Nanobody mutations against an archaeal signal peptidase I

An isoleucine in a loop of archaeal signal peptidase I is the landmark of this site, a branched hydrocarbon side chain among polar and charged neighbours. The binder is a nanobody, and each trial mutates the best design so far, called the parent sequence. All structures and changes in binding described here come from computation, with no measurement to confirm them.

Target sequence: MEVLKGNFNEGNEKHRGWIIGHFIDEKSPFHSKDFEIKWGRYKKGDSKISIGKNLKSETLTIMIHGRLKIIFPEYKKTFILDKEGDYLFFPKNISHSWVAEEDCMIIGIRWPSIPNDQKIV

Starting nanobody: QVQLVESGGGLVRPGGSLRLSCAASGSISSLNLLGWYRQAPGKQRELVARITRSGETLYADSVKGRFTISRDNAKNAVYLQMNSLKPEDTAVYYCNAIRMFGPYKQYWGQGTQVTVSS

Modelled complex:
Amino acid sequence: MEVLKGNFNEGNEKHRGWIIGHFIDEKSPFHSKDFEIKWGRYKKGDSKISIGKNLKSETLTIMIHGRLKIIFPEYKKTFILDKEGDYLFFPKNISHSWVAEEDCMIIGIRWPSIPNDQKIV
Amino acid sequence: QVQLVESGGGLVRPGGSLRLSCAASGSISSLNLLGWYRQAPGKQRELVARITRSGETLYADSVKGRFTISRDNAKNAVYLQMNSLKPEDTAVYYCNAIRMFGPYKQYWGQGTQVTVSS
Repeated sequence: MEVLKGNFNEGNEKHRGWIIGHFIDEKSPFHSKDFEIKWGRYKKGDSKISIGKNLKSETLTIMIHGRLKIIFPEYKKTFILDKEGDYLFFPKNISHSWVAEEDCMIIGIRWPSIPNDQKIV
Repeated sequence: QVQLVESGGGLVRPGGSLRLSCAASGSISSLNLLGWYRQAPGKQRELVARITRSGETLYADSVKGRFTISRDNAKNAVYLQMNSLKPEDTAVYYCNAIRMFGPYKQYWGQGTQVTVSS
């Protein structure tokens, strides 16, 4: 067993901020099929390019700092996360997108971690 | 309100090229996502390409490597360069824009026909 220390602000571009999940090398302690985690550092104006839904997984977004708008077009609802600790949970099969209204940092969690679980609209 | 008007469609032989243009009535710098969809007769409309404000792009697998989306904020225009065209690319192509600042809003053009045939 090895104890690992590092900094997720370094070297996480390969998976667009996703640092744990099925897409990580199976020999890595960060490989998992049970959940995936995103270290989401966004600049003002950044937005999710793929508008779509997760077919089987559920999502929790946690605000660390900044201002993030999460959009559910099918229900014409939006939610703002702008205080440390603000969170938004949403179930599978719901179309969503987001835009950073200020520079922000979030932690995103989806479970389970499944290849090809997204449908883009 | 944003109005989108496509142009550049037409008839072309297989292997040829076309460049589609989409003119917007107003600044596209405030639109978060710009894109192109297409719809062939009897088929569902499908995403072809999308570009963000920062220039990140997304392509359908069927067009990857052959099509290039770009934006020109000074000209308020979005372009789709289509190379190595195939008969299966025949469709009406629609410009699409999405505003996420303020109220969420989606805008569509009227479409331009692209026909690839010998």

Numbering runs sequentially along each chain, with no antibody scheme, and mutations are always in the nanobody. At the start, its CDR2 surrounds the landmark, target Ile49, while CDR3 lies along target Lys69, Ile71, Pro73 and Val99. Framework Tyr37 reaches the target's last residue, Val121.

The first trial is Ile51Thr/Phe101Met. In CDR2, Ile51 only grazes target Ile49, and in CDR3, Phe101 rests against target Gly45 and Val99. In terms of binding, the pair presumably makes the nanobody superior to the starting design, and this becomes the parent sequence. Thr51 stays peripheral, while Met101 keeps target Val99 and reaches Lys44 and Glu101. Nanobody Asn32 gains a hydrogen bond to the backbone of target Gly45, and Tyr37 loses its bond to that of Val121. A flexible methionine may fit between long charged side chains better than a rigid ring, though neither mutation is tested alone.

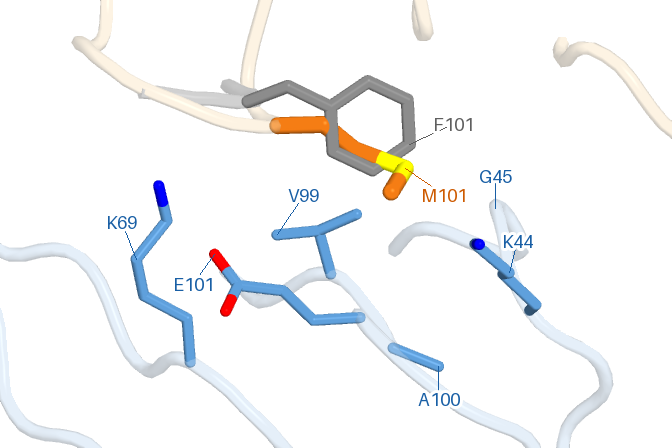
Phe101Met near target Lys44, Gly45, Val99 and Glu101, with the old side chain gray, the new one orange and target residues blue. Dashes in these pictures mark polar contacts in a single prediction; the discussion ignores those that don't recur across predictions.

Next comes Leu58Ile/Met101Phe. Leu58 in CDR2 touches target Ile49 and Ile120, and Met101 has the contacts just described. Predicted binding worsens, so both mutations are dropped. Ile58 loses target Ile120, and Phe101 trades target Lys44 for Gly45. The nanobody also loses the Asn32 hydrogen bond and Leu33's contact with target Ile49. This fits a preference for methionine at 101, but position 58 could equally be responsible.

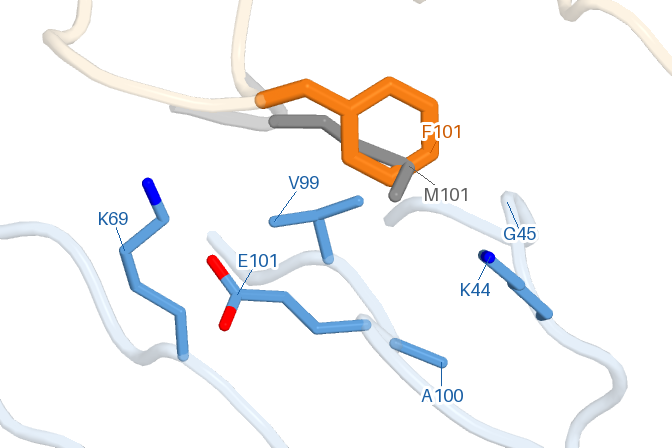
Met101Phe beside target Lys44, Gly45, Val99 and Glu101.

Glu56Gln removes the charge from a CDR2 residue that forms a salt bridge with target Arg16 and leans on Ile49. The variant is expected to keep roughly the affinity of the parent sequence, which stays in place. Gln56 has no salt bridge and only brushes target Ser47 and Ile49. The ion pair apparently adds little, perhaps because water competes for both charges.

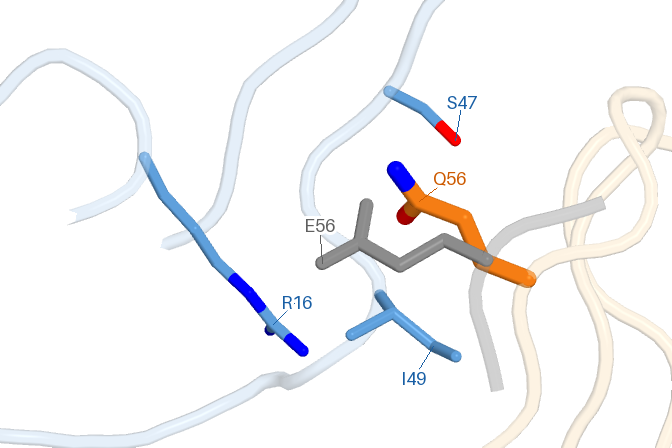
Glu56Gln with target Arg16, Ser47 and Ile49.

Thr57Asp/Gly102Asp adds two carboxylates. Thr57 in CDR2 skims target Ile49, while Gly102 in CDR3 makes a backbone hydrogen bond to target Lys69. The pair presumably leaves the nanobody far inferior to the parent sequence and is discarded. The variant has no reliable modelled placement, so its contacts cannot be read. An acid near a lysine may look attractive, but the original bond uses the nanobody's main chain, which a new side chain could disturb.

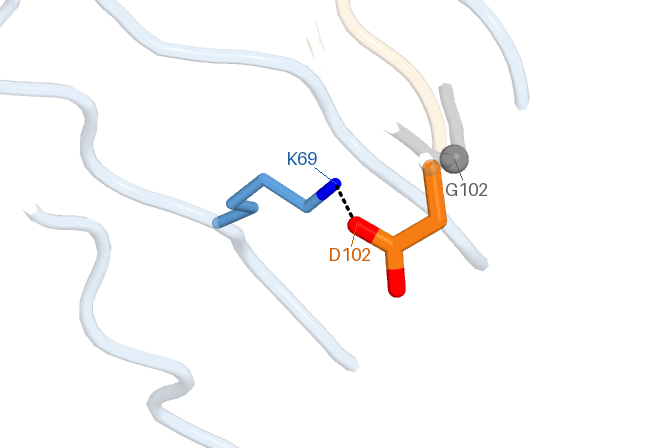
Gly102Asp beside target Lys69.

Gly102Leu changes only that glycine, the backbone partner of target Lys69. Computed binding worsens sharply, and glycine stays. Again the complex cannot be modelled with confidence, and this time a single mutation is responsible. Glycine takes little room and allows backbone angles that other residues resist, and either property may be needed here.

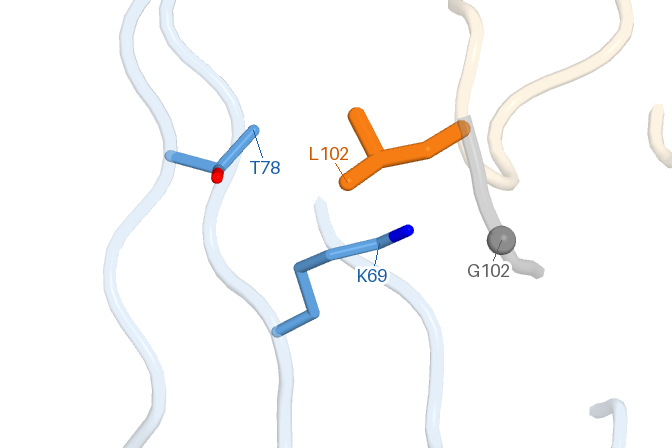
Gly102Leu with target Lys69 and Thr78.

In Ser54Lys/Thr57Ile, both CDR2 residues start with marginal contacts, Ser54 with target Asp46 and Thr57 with target Ile49. The variant should have about the same predicted affinity as the parent sequence and is not adopted. Lys54 lies against target Asp46 and forms a salt bridge, while Ile57 remains marginal. Meanwhile nanobody Glu56 loses its bridge to target Arg16. The exchanges may cancel, or neither ion pair may matter much.

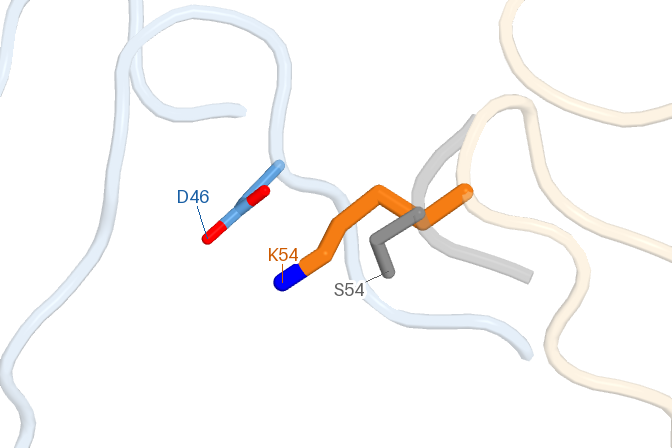
Ser54Lys beside target Asp46.

Thr52Leu/Leu58Ile alters two CDR2 residues that touch target Ile49, with Leu58 also reaching Ile120. For binding, the combination is presumably inferior to the parent sequence, and it is set aside. Leu52 still contacts target Ile49, while Ile58 keeps Ile49 but exchanges Ile120 for Ser50. Isoleucine branches closer to the backbone than leucine and may fit this spot less well, although the extra bulk at 52 could also contribute.

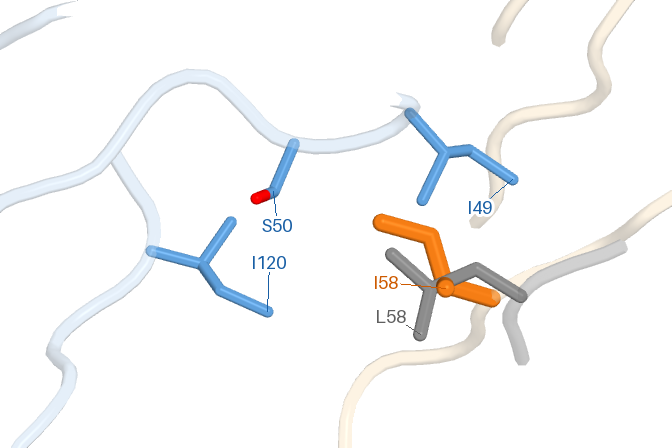
Leu58Ile among target Ile49, Ser50 and Ile120.

Arg53Asp/Leu58Trp reverses the charge of a CDR2 residue that grazes target Gly45 and enlarges the leucine touching target Ile49 and Ile120. Modelled binding falls steeply, and the parent sequence stands. Asp53 is still marginal, Trp58 touches both isoleucines, and nanobody Met100 gains target Ser97. However, hydrogen bonds from nanobody Asn32 and Arg50 to the backbone of target Gly45 and Ile49 disappear. The large ring may displace the nanobody from this loop, or the new acid may be unwelcome near target Asp46.

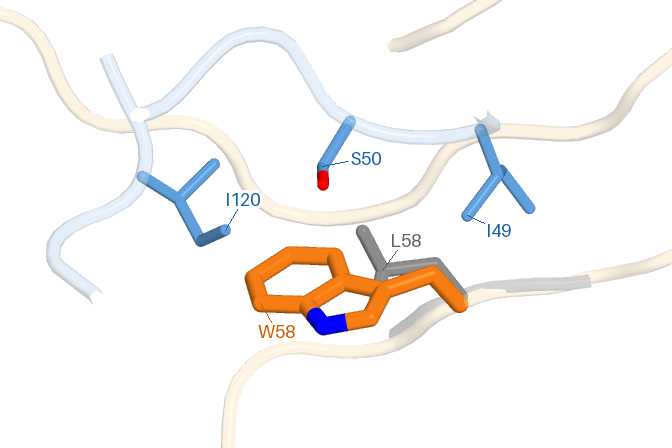
Leu58Trp among target Ile49, Ser50 and Ile120.

Leu58Asp/Gly102Phe replaces both the leucine against target Ile49 and Ile120 and the glycine bonded to target Lys69. The variant is predicted to lose much of its affinity and is not kept. No dependable binding arrangement emerges. Charge between hydrocarbon side chains is usually costly, but the earlier Gly102Leu result suggests that losing glycine could be enough.

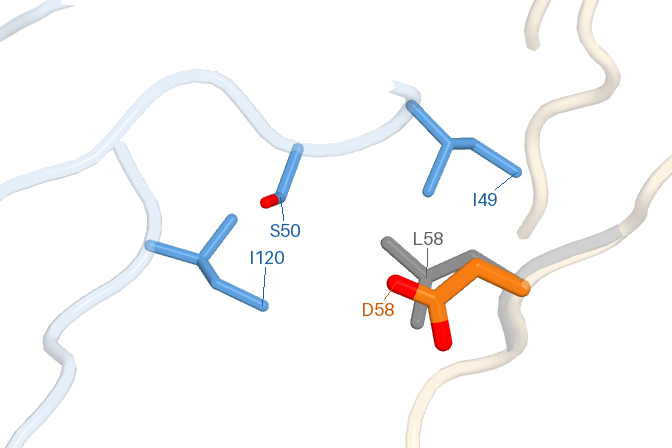
Leu58Asp laid onto the parent sequence's pose, with target Ile49, Ser50 and Ile120.

The next trial is Arg50Tyr/Leu58Gln. Arg50 in CDR2 rests on target Ile49 and hydrogen bonds to its backbone, while Leu58 spans target Ile49 and Ile120. The pair presumably makes a weaker binder than the parent sequence, which is retained. Tyr50 gives up the hydrogen bond and lies against target Ser50, and Gln58 still touches both isoleucines. Elsewhere, nanobody Leu33 gains target Ser50, framework Leu47 gains Ile120, and Tyr37 recovers its bond to the Val121 backbone. Placing a polar amide against two isoleucines may cost more than these additions return.

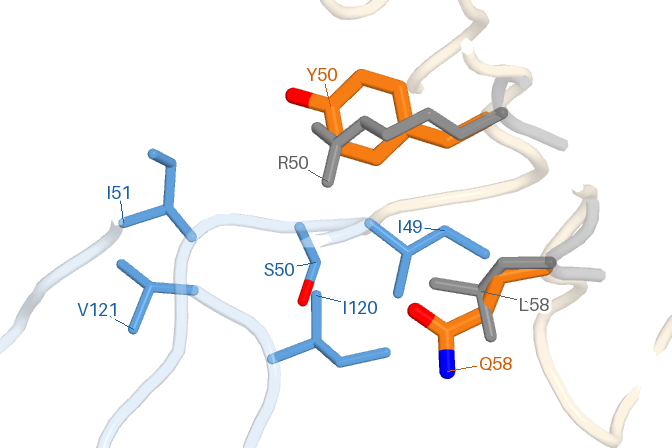
Arg50Tyr/Leu58Gln with target Ile49, Ser50, Ile51, Ile120 and Val121.

Arg50Tyr/Thr57Ile replaces the same arginine, bonded to the backbone of target Ile49, along with the threonine that skims that residue. Predicted binding improves, and the variant becomes the parent sequence. Tyr50 again meets target Ser50, nanobody Leu33, Leu47 and Tyr37 make the same gains as before, and Ile57 stays peripheral. Those shared gains suggest that tyrosine settles the framework against the target's C-terminal end, and that glutamine at 58 was the previous trial's liability. A contribution from Ile57 cannot be excluded.

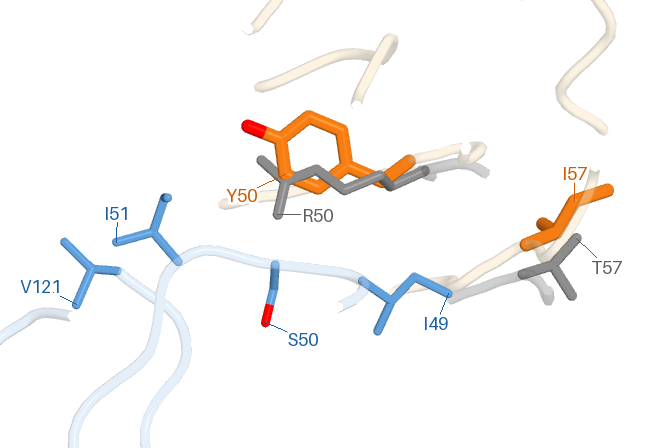
Arg50Tyr/Thr57Ile with target Ile49, Ser50, Ile51 and Val121.

Thr52Asn changes a single CDR2 residue lying against target Ile49. The variant is expected to gain affinity and is carried forward as the parent sequence. Asn52 keeps that contact and adds a hydrogen bond to the backbone of target Ser47. Nanobody Glu56 gains contact with target Ile49, while Asn32 loses its bond to Gly45. The short amide probably reaches the loop's main chain without crowding it.

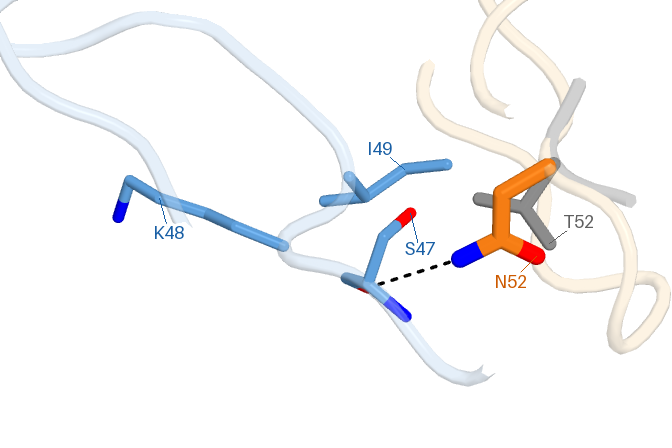
Thr52Asn with target Ser47, Lys48 and Ile49.

Glu56Pro/Gly102Ile replaces the glutamate that meets target Arg16 and Ile49 and the glycine bonded to target Lys69. The result is presumably a far poorer binder than the parent sequence, and it is dropped. The model finds no convincing way to seat it. Proline may distort CDR2, but the outcome matches every other replacement of Gly102, so it says little about position 56.

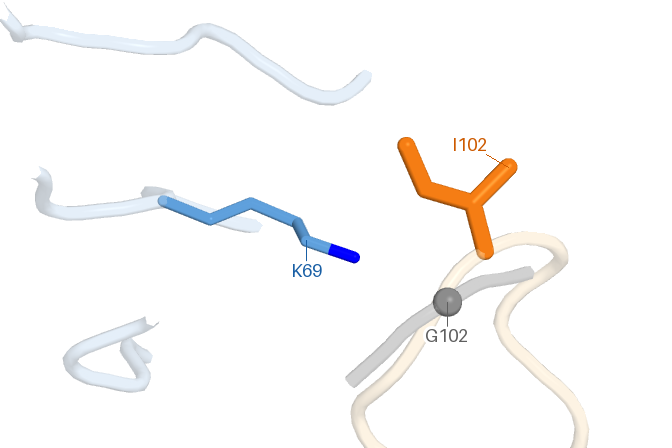
Gly102Ile laid onto the parent sequence's pose, beside target Lys69.

In Leu33Tyr/Leu58Ile, the CDR1 residue Leu33 starts against target Ile49 and Ser50, and Leu58 against target Ile49 and Ile120. Computed binding worsens greatly, leaving the parent sequence unchanged. Tyr33 hydrogen bonds to target Ser97 and the Lys48 backbone and touches Ser50 and Ile51. Nanobody Tyr50 gains bonds to the backbone of target Ile51 and Val121. Yet nanobody positions 33, 52 and 58 all lose target Ile49, and the Asn52 and Tyr37 hydrogen bonds vanish. The new polar contacts seem a poor exchange for enclosing that isoleucine.

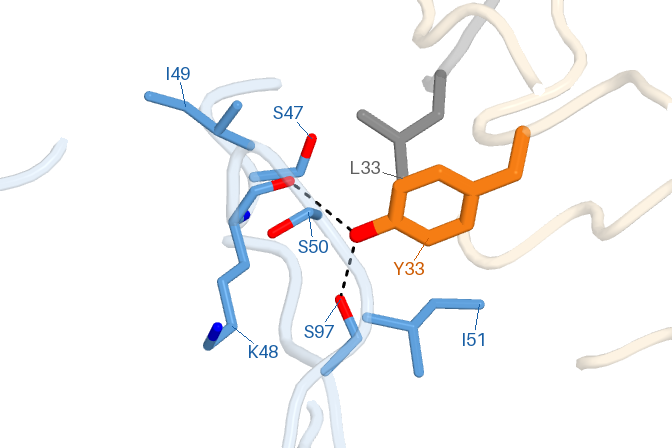
Leu33Tyr with target Ser47, Lys48, Ile49, Ser50, Ile51 and Ser97.

Asn52Gly/Tyr104Leu removes the amide that engages target Ser47 and Ile49 and shrinks a CDR3 ring resting on target Ile71 and Pro73. The variant is predicted to lose affinity and is not adopted. Gly52 loses the hydrogen bond and hardly reaches target Ile49, while Leu104 keeps both partners. New hydrogen bonds from nanobody Asn32 and Ser54 to target Gly45 and Asp46 do not compensate. The gap at 52 is a plausible cause, though leucine may also cover the proline less well than a ring.

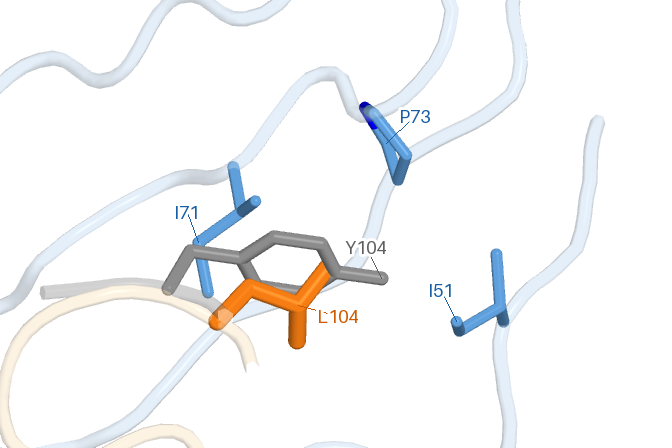
Tyr104Leu with target Ile51, Ile71 and Pro73.

Asn32Asp charges a CDR1 residue that now only brushes target Gly45, Ser47 and Val99. In binding terms it presumably leaves the nanobody on par with the parent sequence, so asparagine stays. Aspartate makes the same light contacts, while nanobody Arg53 gains target Gly45 and Met100 gains Trp98. The position is probably too loosely engaged for this similarly shaped replacement to matter.

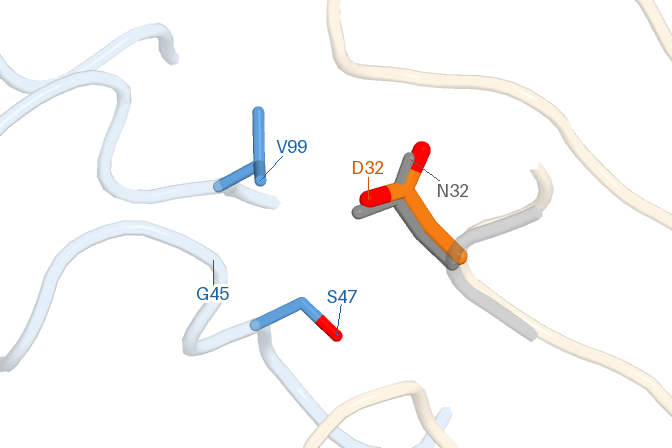
Asn32Asp with target Gly45, Ser47 and Val99.

Asn52Arg lengthens and charges the side chain that bonds to the backbone of target Ser47 and touches Ile49. Predicted binding drops heavily, and the mutation is discarded. Arg52 makes the same contacts, so they do not explain the loss. Crowding, or positive charge near target Lys48 and Arg16, is a possible reason.

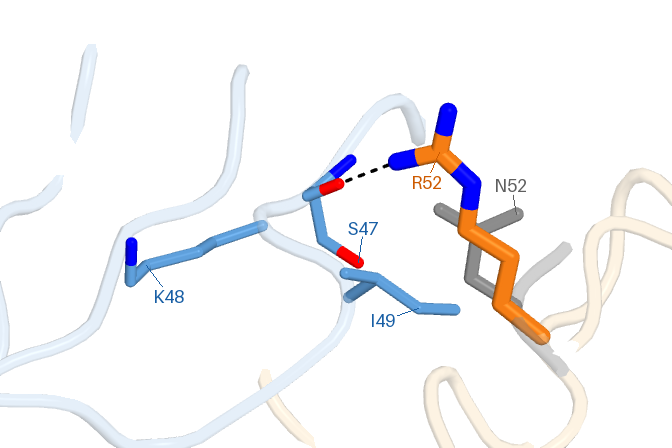
Asn52Arg with target Ser47, Lys48 and Ile49.

Arg53Gly/Leu58Ile changes the arginine that grazes target Gly45 and the leucine against target Ile49 and Ile120. The variant is expected to lose affinity, and the parent sequence remains. Gly53 has no persistent contact, and Ile58 keeps both isoleucines, so the contacts offer little explanation. Glycine may loosen CDR2, but every variant carrying Ile58 is predicted to bind less well, which casts suspicion on it too.

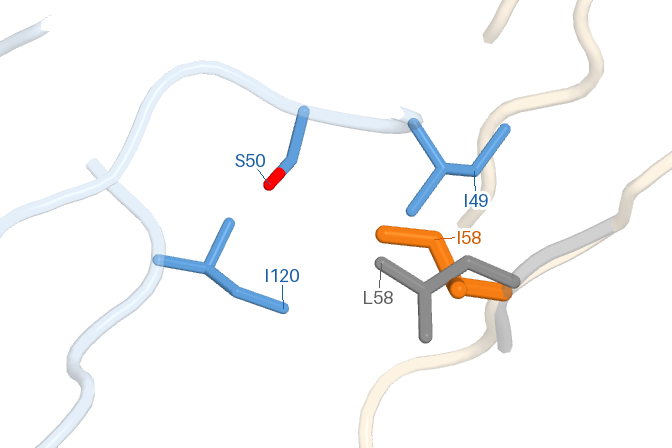
Leu58Ile with target Ile49, Ser50 and Ile120.

The best design overall carries Arg50Tyr/Ile51Thr/Thr52Asn/Thr57Ile/Phe101Met. It has a confidently modelled interface and is predicted to bind far better than the starting nanobody.

Final nanobody: QVQLVESGGGLVRPGGSLRLSCAASGSISSLNLLGWYRQAPGKQRELVAYTNRSGEILYADSVKGRFTISRDNAKNAVYLQMNSLKPEDTAVYYCNAIRMMGPYKQYWGQGTQVTVSS

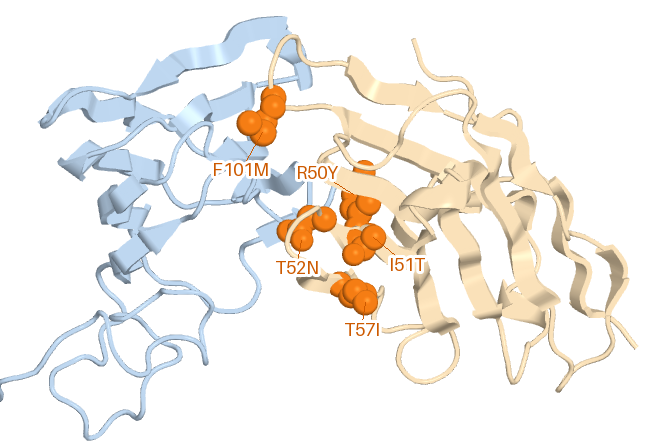
The whole final complex, with the target pale blue, the nanobody pale orange and side chains that differ from the start as orange spheres.

The predictions favor a binder that encloses target Ile49 and its neighbour Ser50, here with nanobody Leu33, Tyr50, Asn52 and Leu58. Position 52 does best with a compact amide that reaches the backbone of target Ser47, and arginine there is strongly disfavored. Leucine is the safest choice at 58, between target Ile49 and Ile120, although its replacements are only ever tested with other mutations. Tyrosine at 50 accompanies framework contacts from Leu47 and Tyr37 to target Ile120 and Val121.

In CDR3, the predictions favor glycine at 102, whose backbone joins that of Met100 in bonding to target Lys69. More tentatively, they favor methionine at 101 against target Lys44 and Val99, and retaining Tyr104 over target Ile71 and Pro73. Salt bridges to target Arg16 or Asp46 show little computed benefit. The changes to avoid are a side chain at 102, bulk or charge at 58, and new hydrogen bonds that come at the expense of covering target Ile49.